The target is a bacterial MmcQ/YjbR family DNA-binding protein: MKKPIAFSFVLDELFSIHPTVKPMFGCHAIYHGEKIVLITRNKPEHAYDNGVWVATTPEHHDSLKSEFPSLRSINLFGSKETAWQNIPAEADDFEEAVLKACAHICKGDKRIGKIPKAKKRKKS

The starting binder is a nanobody, numbered sequentially along its chain: QVQLQESGGGLVQPGGSLRLSCAASGTLSDILLMGWYRQAPGKERELVASIFAYGSAEYAESVEGRFTISRDNVKNTLYLQMNSLKPEDTAMYYCRDILEDSWGQGTQVTVSS

Folding the sequences together gives this model.
């Protein structure tokens, strides 16, 4: 029996970009092509970090925070600022914020999404 | 370019133990999510254990209670302690920077009487 995808309504909202999903332990990474856009997590352990993690860069944190006031750093990644920001599951506006983030992704918002460093264009 | 190099593999009898190491060329504490994967002959690679930068570890059901992932940020080394080894643990083991999709070259573990 496969594990359920946390906050699976995200996939419905992203259907137009044909997302692919890669499971991890208790998390699911959501891709648009080669670009990771979101990670979803909902586990009993470290519940502060449950939510929808948005792939971005530190230069975009201020502008994203103005649109997504509940965005916060992810404790599982340590104390340093990283490229990732969480829309927390415990936020009062959680579903509204996630739907807005999905809409931005569908419109090609350049602040969201990241091609992994090791993913180099290679073609024989 | 991130470099990952595994070591510590070998031939061991059922019930034995091995400790795998993964040396990272960069600062390990900057790597947000590390994992050990394995690939047995004729099978796809599977995630065996993972650990976040802040130390929360997860395991595949088949190895839980027998394997322990850990990290030493001073030595920039990721470890996999494998106890109570079984023939079905025979595989090439790879470490990976999961979010950046960087792989080591692998180390062979063979469990055979």
């Amino acid at each position: 029996m496969k594990k359920p995808i946390a906050f699976s309504f995200v996939l419905d909202e992203l259907f137009s970009i044909h997302p692919t999903v890669k499971p991890m332990f208790g998390c699911h990474a959501i891709y648009h092509g080669e670009k990771i856009v979101l990670i979803t997590r909902n586990k009993p352990e470290h519940a502060y970090d449950n939510g929808v993690w948005v792939a971005t860069t530190p230069e975009h944190h201020d502008s994203l925070k103005s649109e997504f006031p509940s965005l916060r750093s992810i404790n599982l990644f340590g104390s340093k600022e990283t490229a990732w920001q969480n829309i927390p599951a415990e936020a009062d506006d959680f579903e509204e914020a996630v739907l807005k983030a999905c809409a931005h992704i569908c419109k090609g918002d350049k602040r969201i999404g990241k091609i992994p460093k090791a993913k180099k264009r290679k073609k024989s | 370019q991130v470099q990952l190099q595994e070591s510590g593999g070998g031939l061991v009898q059922p019930g034995g133990s091995l400790r795998l190491s993964c040396a990272a060329s960069g600062t390990l504490s900057d790597i947000l999510l590390m994992g050990w994967y394995r690939q047995a002959p004729g099978k796809e690679r599977e995630l065996v254990a993972s650990i976040f930068a802040y130390g929360s570890a997860e395991y595949a059901e088949s190895v839980e209670g027998r394997f322990t992932i850990s990290r030493d940020n001073v030595k920039n080394t990721l470890y996999l302690q494998m106890n109570s080894l079984k023939p079905e643990d025979t595989a090439m083991y790879y470490c990976r920077d999961i979010l950046e999709d960087s792989w080591g070259q692998g180390t062979q573990v063979t469990v055979s009487s």

Every structure and binding outcome here is a computed prediction, and none has been measured.

## Isoleucine at 100

Is Glu100Ile predicted to harm binding? Yes, severely. In the starting design, Glu100 in CDR3 forms a salt bridge with the target's Lys114, rests against Lys117, and hydrogen-bonds to the backbone of Lys117 and Ala118. The mutant has no reliable bound structure. An acid suits this lysine-rich stretch, and isoleucine's lack of charge probably counts against it.

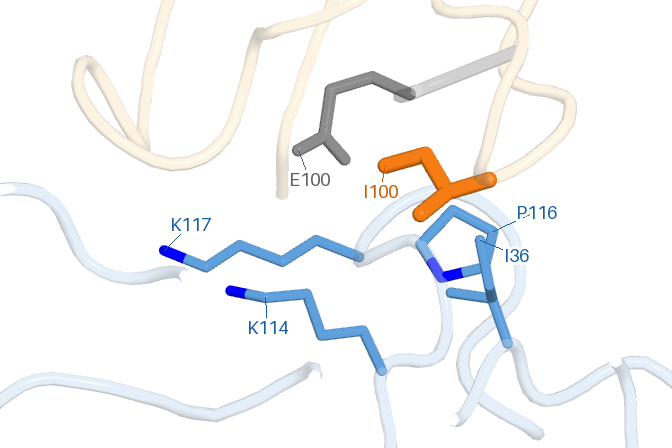
Glu100Ile near the target's Lys114, Pro116 and Lys117, with the old side chain gray, the new one orange and target residues blue. Only one of the repeated predictions is pictured each time, with dashes for its possible hydrogen bonds; the description keeps to bonds found in a majority of the models.

## Methionine at 32

Does Leu32Met make predicted binding stronger or weaker? Weaker. Leu32 in CDR1 lies against the target's Phe77 and Thr82. Methionine keeps no consistent contact, and the nanobody shifts position. It is also hydrophobic, so its longer, more flexible shape may be the difficulty.

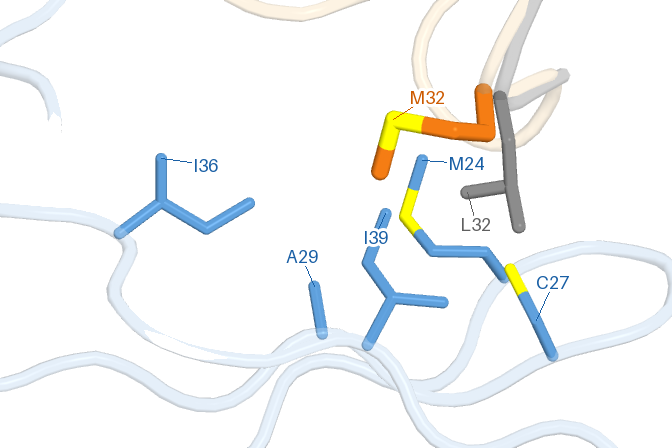
Leu32Met, with the old binder laid onto the new pose, near the target's Met24, Cys27 and Ile39.

## Changes at 32 and 101

Would Leu32Met + Asp101Phe be expected to bind better or worse than the best design so far? Much worse. Besides replacing the leucine on the target's Phe77, this mutant removes a CDR3 acid that only grazes the target's Pro116 and Ala118. No convincing complex emerges. Leu32Met was a setback alone, so phenylalanine may add to the damage, though it is never tested separately.

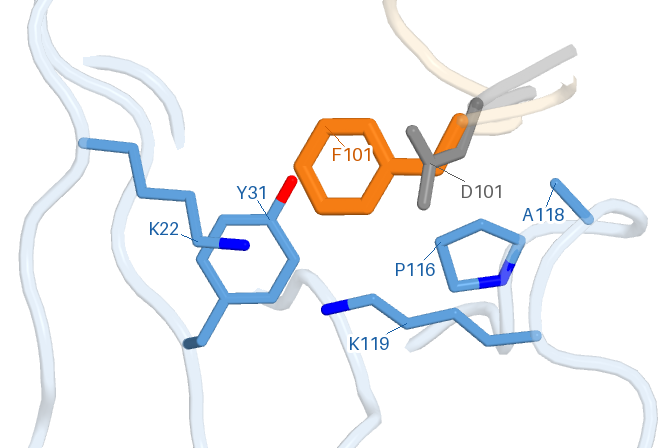
Asp101Phe near the target's Pro116, Ala118 and Lys119.

## Leucine at 52

Does Phe52Leu enhance predicted binding? No, it greatly diminishes it. Phe52 in CDR2 nestles against the target's Trp53, Leu76 and Phe77, and with leucine the binder's placement becomes uncertain. This hydrophobic, largely aromatic patch seems to favor a broad, flat ring.

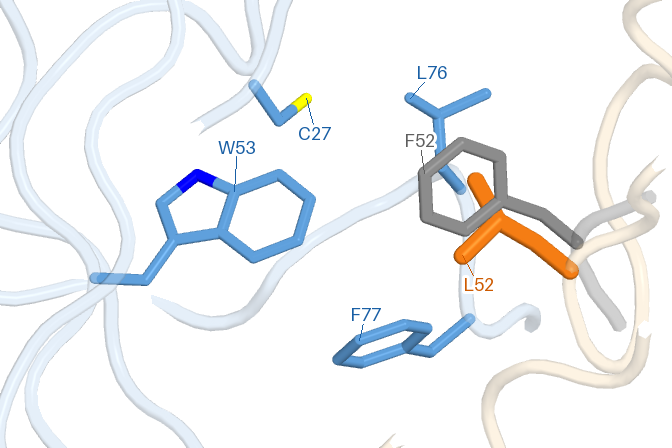
Phe52Leu beside the target's Trp53, Leu76 and Phe77.

## Phenylalanines at 58 and 99

Suppose a colleague expects Glu58Phe + Leu99Phe to bind more poorly than the best design so far. Does the prediction agree? Yes, by a wide margin. Glu58 in CDR2 touches the target's Phe25 and pairs with Lys43, while Leu99 in CDR3 sits against the target's Phe77 and Trp84. The mutant yields no trustworthy pose. The lost salt bridge, crowding at 99, or both could be responsible.

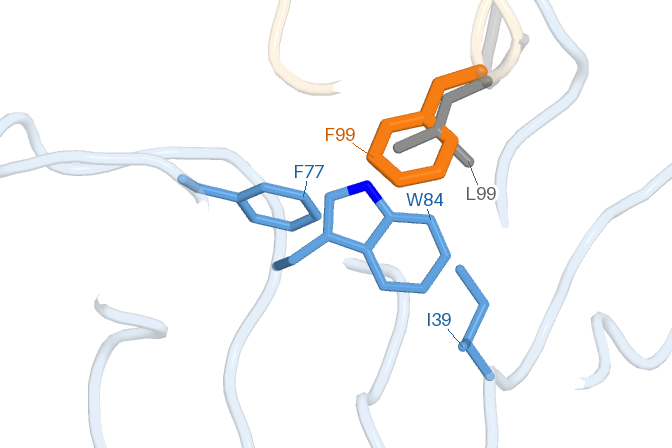
Leu99Phe, laid onto the earlier design's pose, with the target's Ile39, Phe77 and Trp84.

## Neighbors in CDR1

Is Leu32Pro + Leu33Trp likely to strengthen binding? Yes, it is predicted to, and both changes carry forward into a new best design so far. Proline keeps leucine's contact with the target's Phe77 but gives up Thr82. At 33, leucine touched the target's Met24, and tryptophan reaches Cys27 as well. The binder's Ala60 loses touch with the target's Phe25.

Proline may stiffen the loop while tryptophan covers more hydrophobic surface, but this mutant cannot divide the credit.

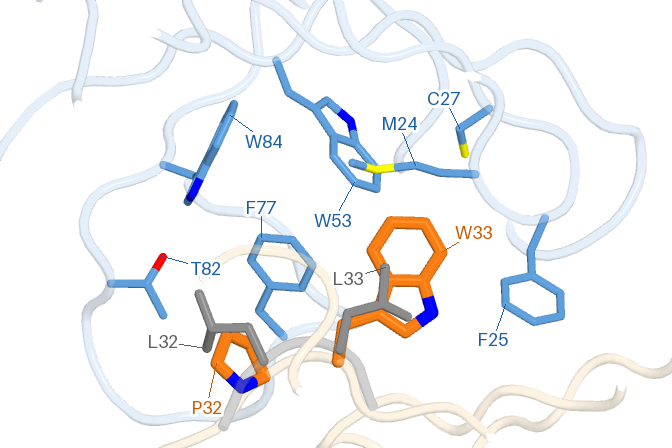
Leu32Pro + Leu33Trp with the target's Met24, Cys27, Phe77 and Thr82.

## Neighbors in CDR3

Is Leu99Met + Glu100Tyr deleterious to predicted binding? Yes, strongly. Leu99 was lodged against the target's Phe77 and Trp84, and Glu100 held Lys114 and the nearby target backbone. With both replaced, no dependable complex is found. This echoes the earlier removal of the acid at 100, although methionine may contribute too.

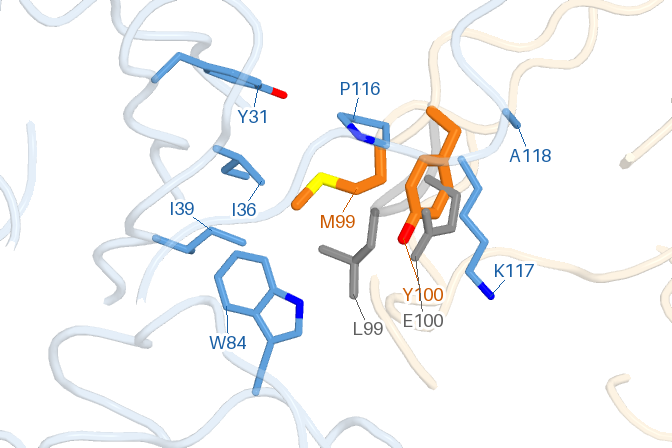
Leu99Met + Glu100Tyr near the target's Trp84, Lys117 and Ala118.

## Changes at 32 and 50

Which word fits the predicted binding of Pro32Ile + Ser50His, stronger or weaker? Weaker, by a lot. Isoleucine still meets the target's Phe77, and histidine, like the CDR2 serine it replaces, meets the target's Phe25. Elsewhere, the binder's Tyr54 loses its backbone hydrogen bond to the target's Leu76. That hints at a displaced CDR2, which either change could cause.

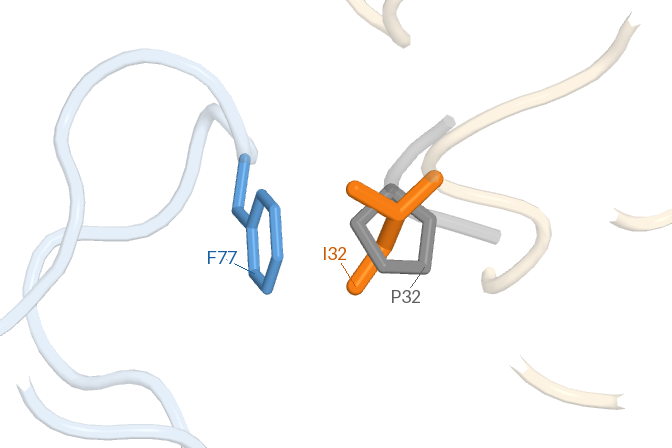
Pro32Ile beside the target's Phe77.

## Arginine at 50

If I were choosing a mutant to order, should I expect Ser50Arg to bind better or worse than the best design so far? Far worse. Ser50 tucks against the target's Phe25, whereas arginine leaves the binder without a credible pose. A long, positive side chain is plausibly unwelcome on a hydrophobic patch with the target's Lys43 nearby.

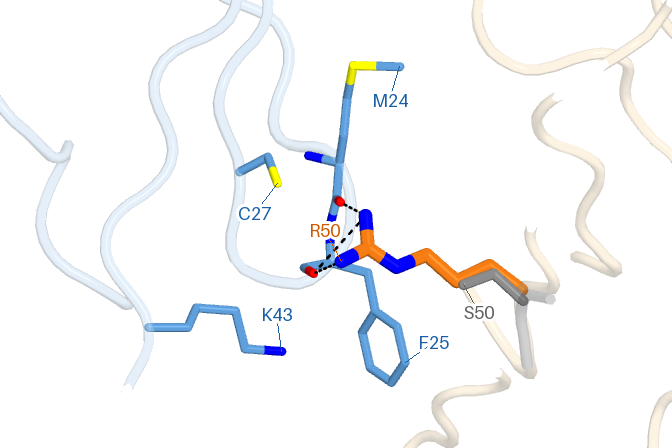
Ser50Arg among the target's Met24, Phe25, Cys27 and Lys43.

## Changes at 29 and 98

Is predicted binding enhanced by Ser29Ile + Ile98Phe? No, it falls sharply. Ser29 in CDR1 just brushes the target's Lys80, and Ile98 in CDR3 leans on the target's Met24. The mutant cannot be placed with confidence. A ring may be too bulky at 98, but the effects of the two changes cannot be separated.

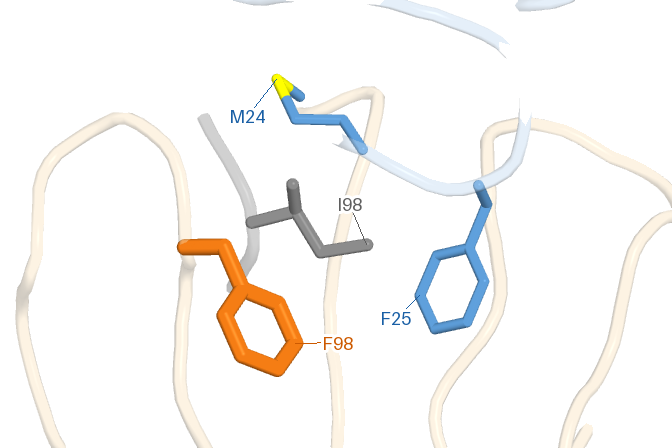
Ile98Phe next to the target's Met24 and Phe25.

## Leucine at 52 with the new CDR1

Is it true that Phe52Leu, now alongside Pro32 and Trp33, should bind more poorly than the best design so far? Yes, it is predicted to be weaker. Leucine preserves phenylalanine's contacts with the target's Leu76 and Phe77, but the binder's Tyr54 loses both its packing and its backbone hydrogen bond with Leu76. The ring at 52 may help hold the rest of CDR2 in place.

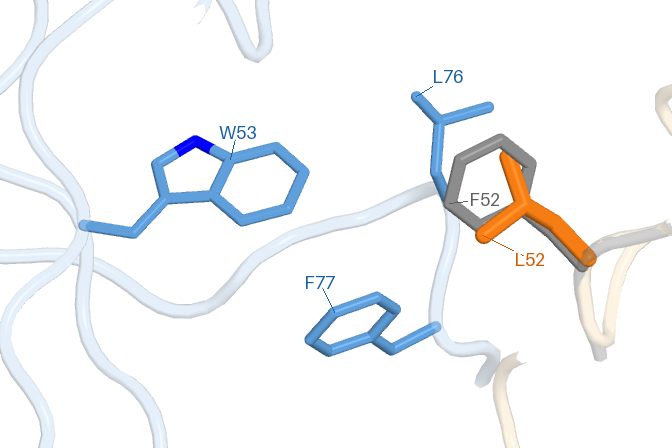
Phe52Leu with the target's Trp53, Leu76 and Phe77.

## Asparagine at 33

Is Trp33Asn likely to tighten binding? No, the prediction is far weaker. Tryptophan covers the target's Met24 and Cys27, and asparagine gives no reliable bound structure. A small polar amide is probably a poor match for these sulfur-containing side chains, which accept leucine or tryptophan as a neighbor.

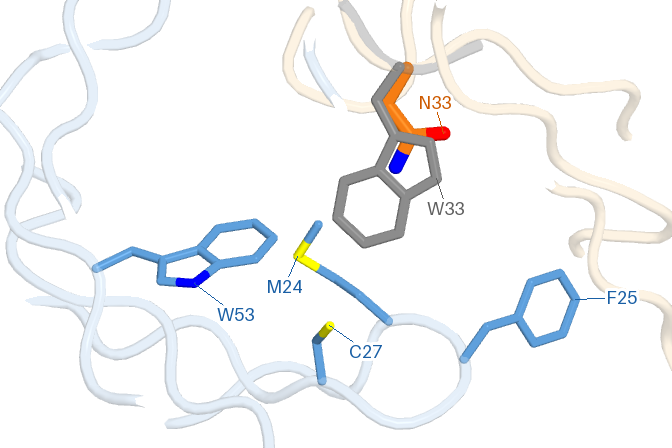
Trp33Asn near the target's Met24, Phe25, Cys27 and Trp53.

## Alanine at 32

Does Pro32Ala hurt predicted binding? Yes, badly. Proline rests on the target's Phe77, but alanine finds no lasting contact and the binder moves. Its Tyr54 comes away from the target's Leu76, Ser56 leaves His46, and Glu100 loses its backbone hydrogen bond to Ala118.

Since both alanine and the larger methionine unsettle the pose, position 32 appears to need a particular shape against Phe77.

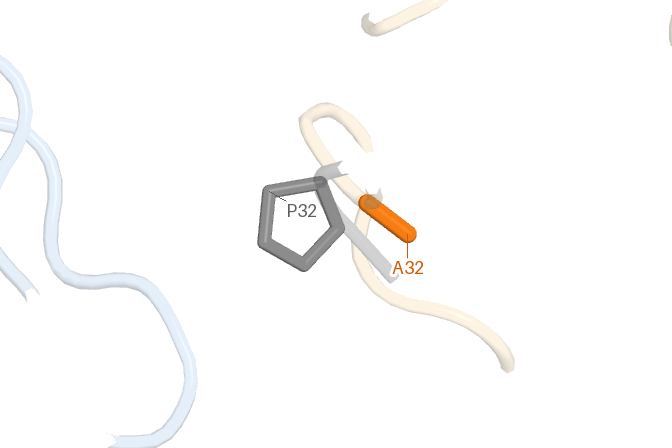
Pro32Ala, with the old binder laid onto the new pose and no target residue close enough to draw.

## Leucine at 50

Stronger or weaker: what is predicted for Ser50Leu? Neither. It is about equal, and serine stays. Leucine keeps the contact with the target's Phe25 and adds Met24. The binder's Trp33, Leu47 and Ala60 also gain contacts with the target's Trp53, Met24 and Phe25, respectively. The site seems to tolerate an aliphatic side chain, but extra contacts need not make a better design.

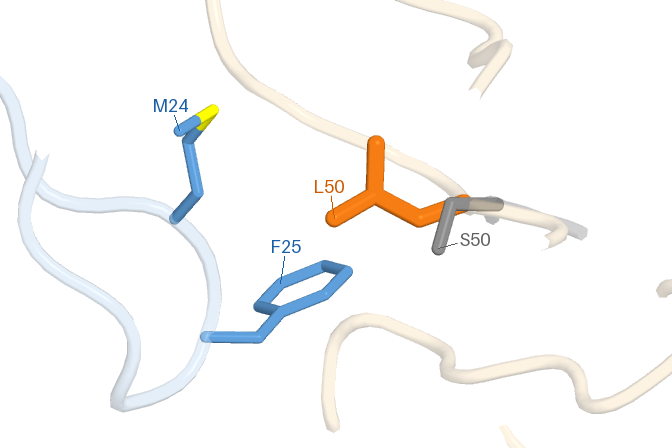
Ser50Leu against the target's Met24 and Phe25.

## Isoleucine at 99

Before ordering Leu99Ile, should I expect better or worse binding than from the best design so far? Better, according to the prediction, and the change is kept. Isoleucine touches the target's Phe77 and Trp84 just as leucine did, and the binder's framework Leu47 now reaches the target's Met24. Branching closer to the backbone may give a snugger fit, though such similar contacts explain little of the gain.

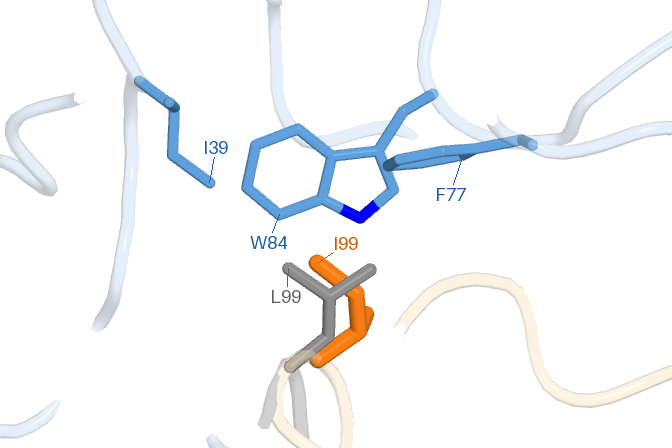
Leu99Ile with the target's Ile39, Phe77 and Trp84.

## Tryptophan at 58

Does Glu58Trp enhance modelled binding? No, it is greatly diminished. Glutamate touches the target's Phe25 and forms a salt bridge with Lys43, despite lying close to the like-charged Glu45. Tryptophan packs against Phe25 and Gly26 but cannot pair with the lysine.

Gains elsewhere, including a salt bridge from the binder's Asp30 to the target's Lys80, do not compensate. Both aromatics tried at 58 appear in much weaker mutants, suggesting that the charge matters or that a ring fits badly.

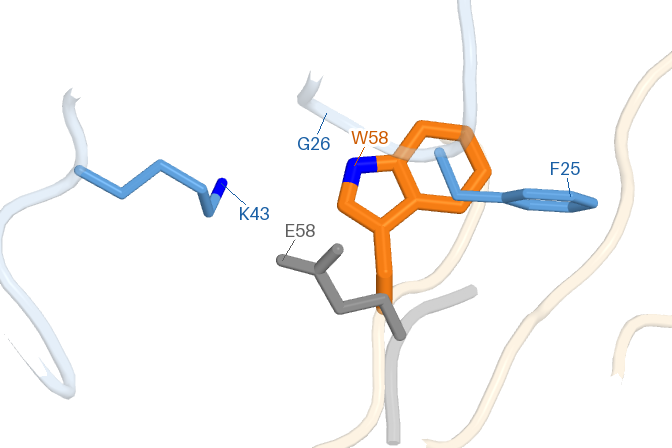
Glu58Trp near the target's Phe25, Gly26 and Lys43.

## Tyrosine at 56

Would a colleague be right to expect poorer binding from Ser56Tyr than from the best design so far? No, it is predicted to bind more strongly, and it carries forward. Ser56 in CDR2 hydrogen-bonds to the target's His46. Tyrosine trades that bond for packing across Glu45, His46 and Leu76.

The binder's Ala53 loses contact with the target's Phe77, but its Glu58 is no longer close to the target's Glu45. Broader coverage and less charge repulsion may both help.

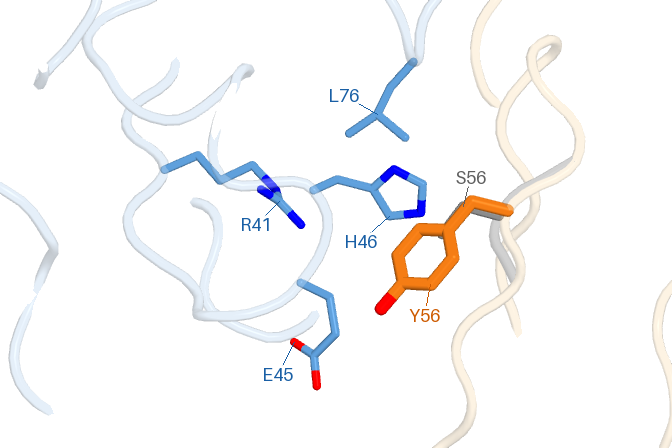
Ser56Tyr with the target's Arg41, Glu45, His46 and Leu76.

## Phenylalanine at 54

Is Tyr54Phe likely to strengthen binding? No, it is predicted to be neutral, so tyrosine stays. Either CDR2 ring lies against the target's His46, Asn75 and Leu76, with the backbone hydrogen bond to Leu76 intact, so the hydroxyl looks dispensable. The binder's Pro32 loses contact with the target's Glu81, and Glu100 loses its backbone bond to Ala118, without evident cost.

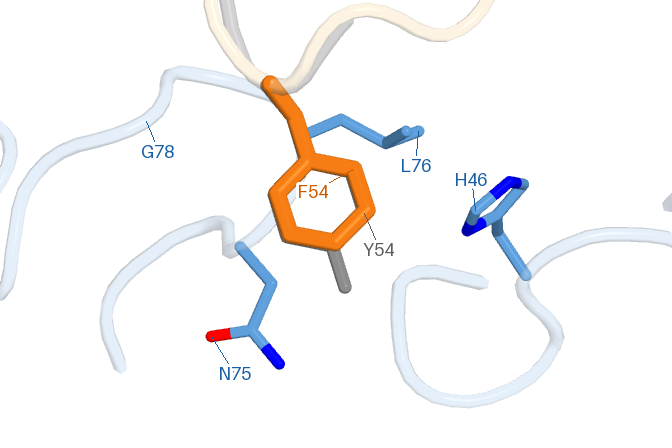
Tyr54Phe beside the target's His46, Asn75 and Leu76.

## What this target wants

The best design overall carries Leu32Pro + Leu33Trp + Ser56Tyr + Leu99Ile. It has a confidently modelled interface and is predicted to bind far better than the start.

Its sequence is: QVQLQESGGGLVQPGGSLRLSCAASGTLSDIPWMGWYRQAPGKERELVASIFAYGYAEYAESVEGRFTISRDNVKNTLYLQMNSLKPEDTAMYYCRDIIEDSWGQGTQVTVSS

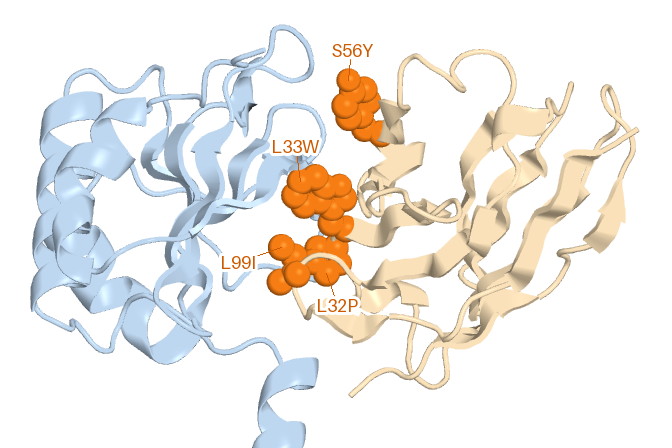
The whole final complex, with the target pale blue, the binder pale orange and the side chains that differ from the start as orange spheres.

The predictions favor a closely fitted hydrophobic center. Around the target's helical Leu76 and Phe77, the binder does best with proline at 32, phenylalanine at 52 and isoleucine at 99. Tryptophan at 33, introduced together with that proline, covers the target's Met24 and Cys27, with the binder's Ile98 also on Met24. Toward the target's His46, the predictions favor tyrosine at 56 and accept tyrosine or phenylalanine at 54. The backbone bond from 54 to the target's Leu76 looks worth protecting.

Around that center, they favor keeping acids opposite the target's basic residues: Glu58 by Lys43, and Glu100 along the stretch from Lys114 to Ala118. In the final model, the binder's Asp30 and Asp101 also pair with the target's Lys80 and Lys119. Position 50, facing the target's Phe25, takes serine or leucine.

The predictions argue against giving up either glutamate for an uncharged side chain, putting arginine at 50 or asparagine at 33, shrinking Phe52 to leucine, or using alanine or methionine at 32.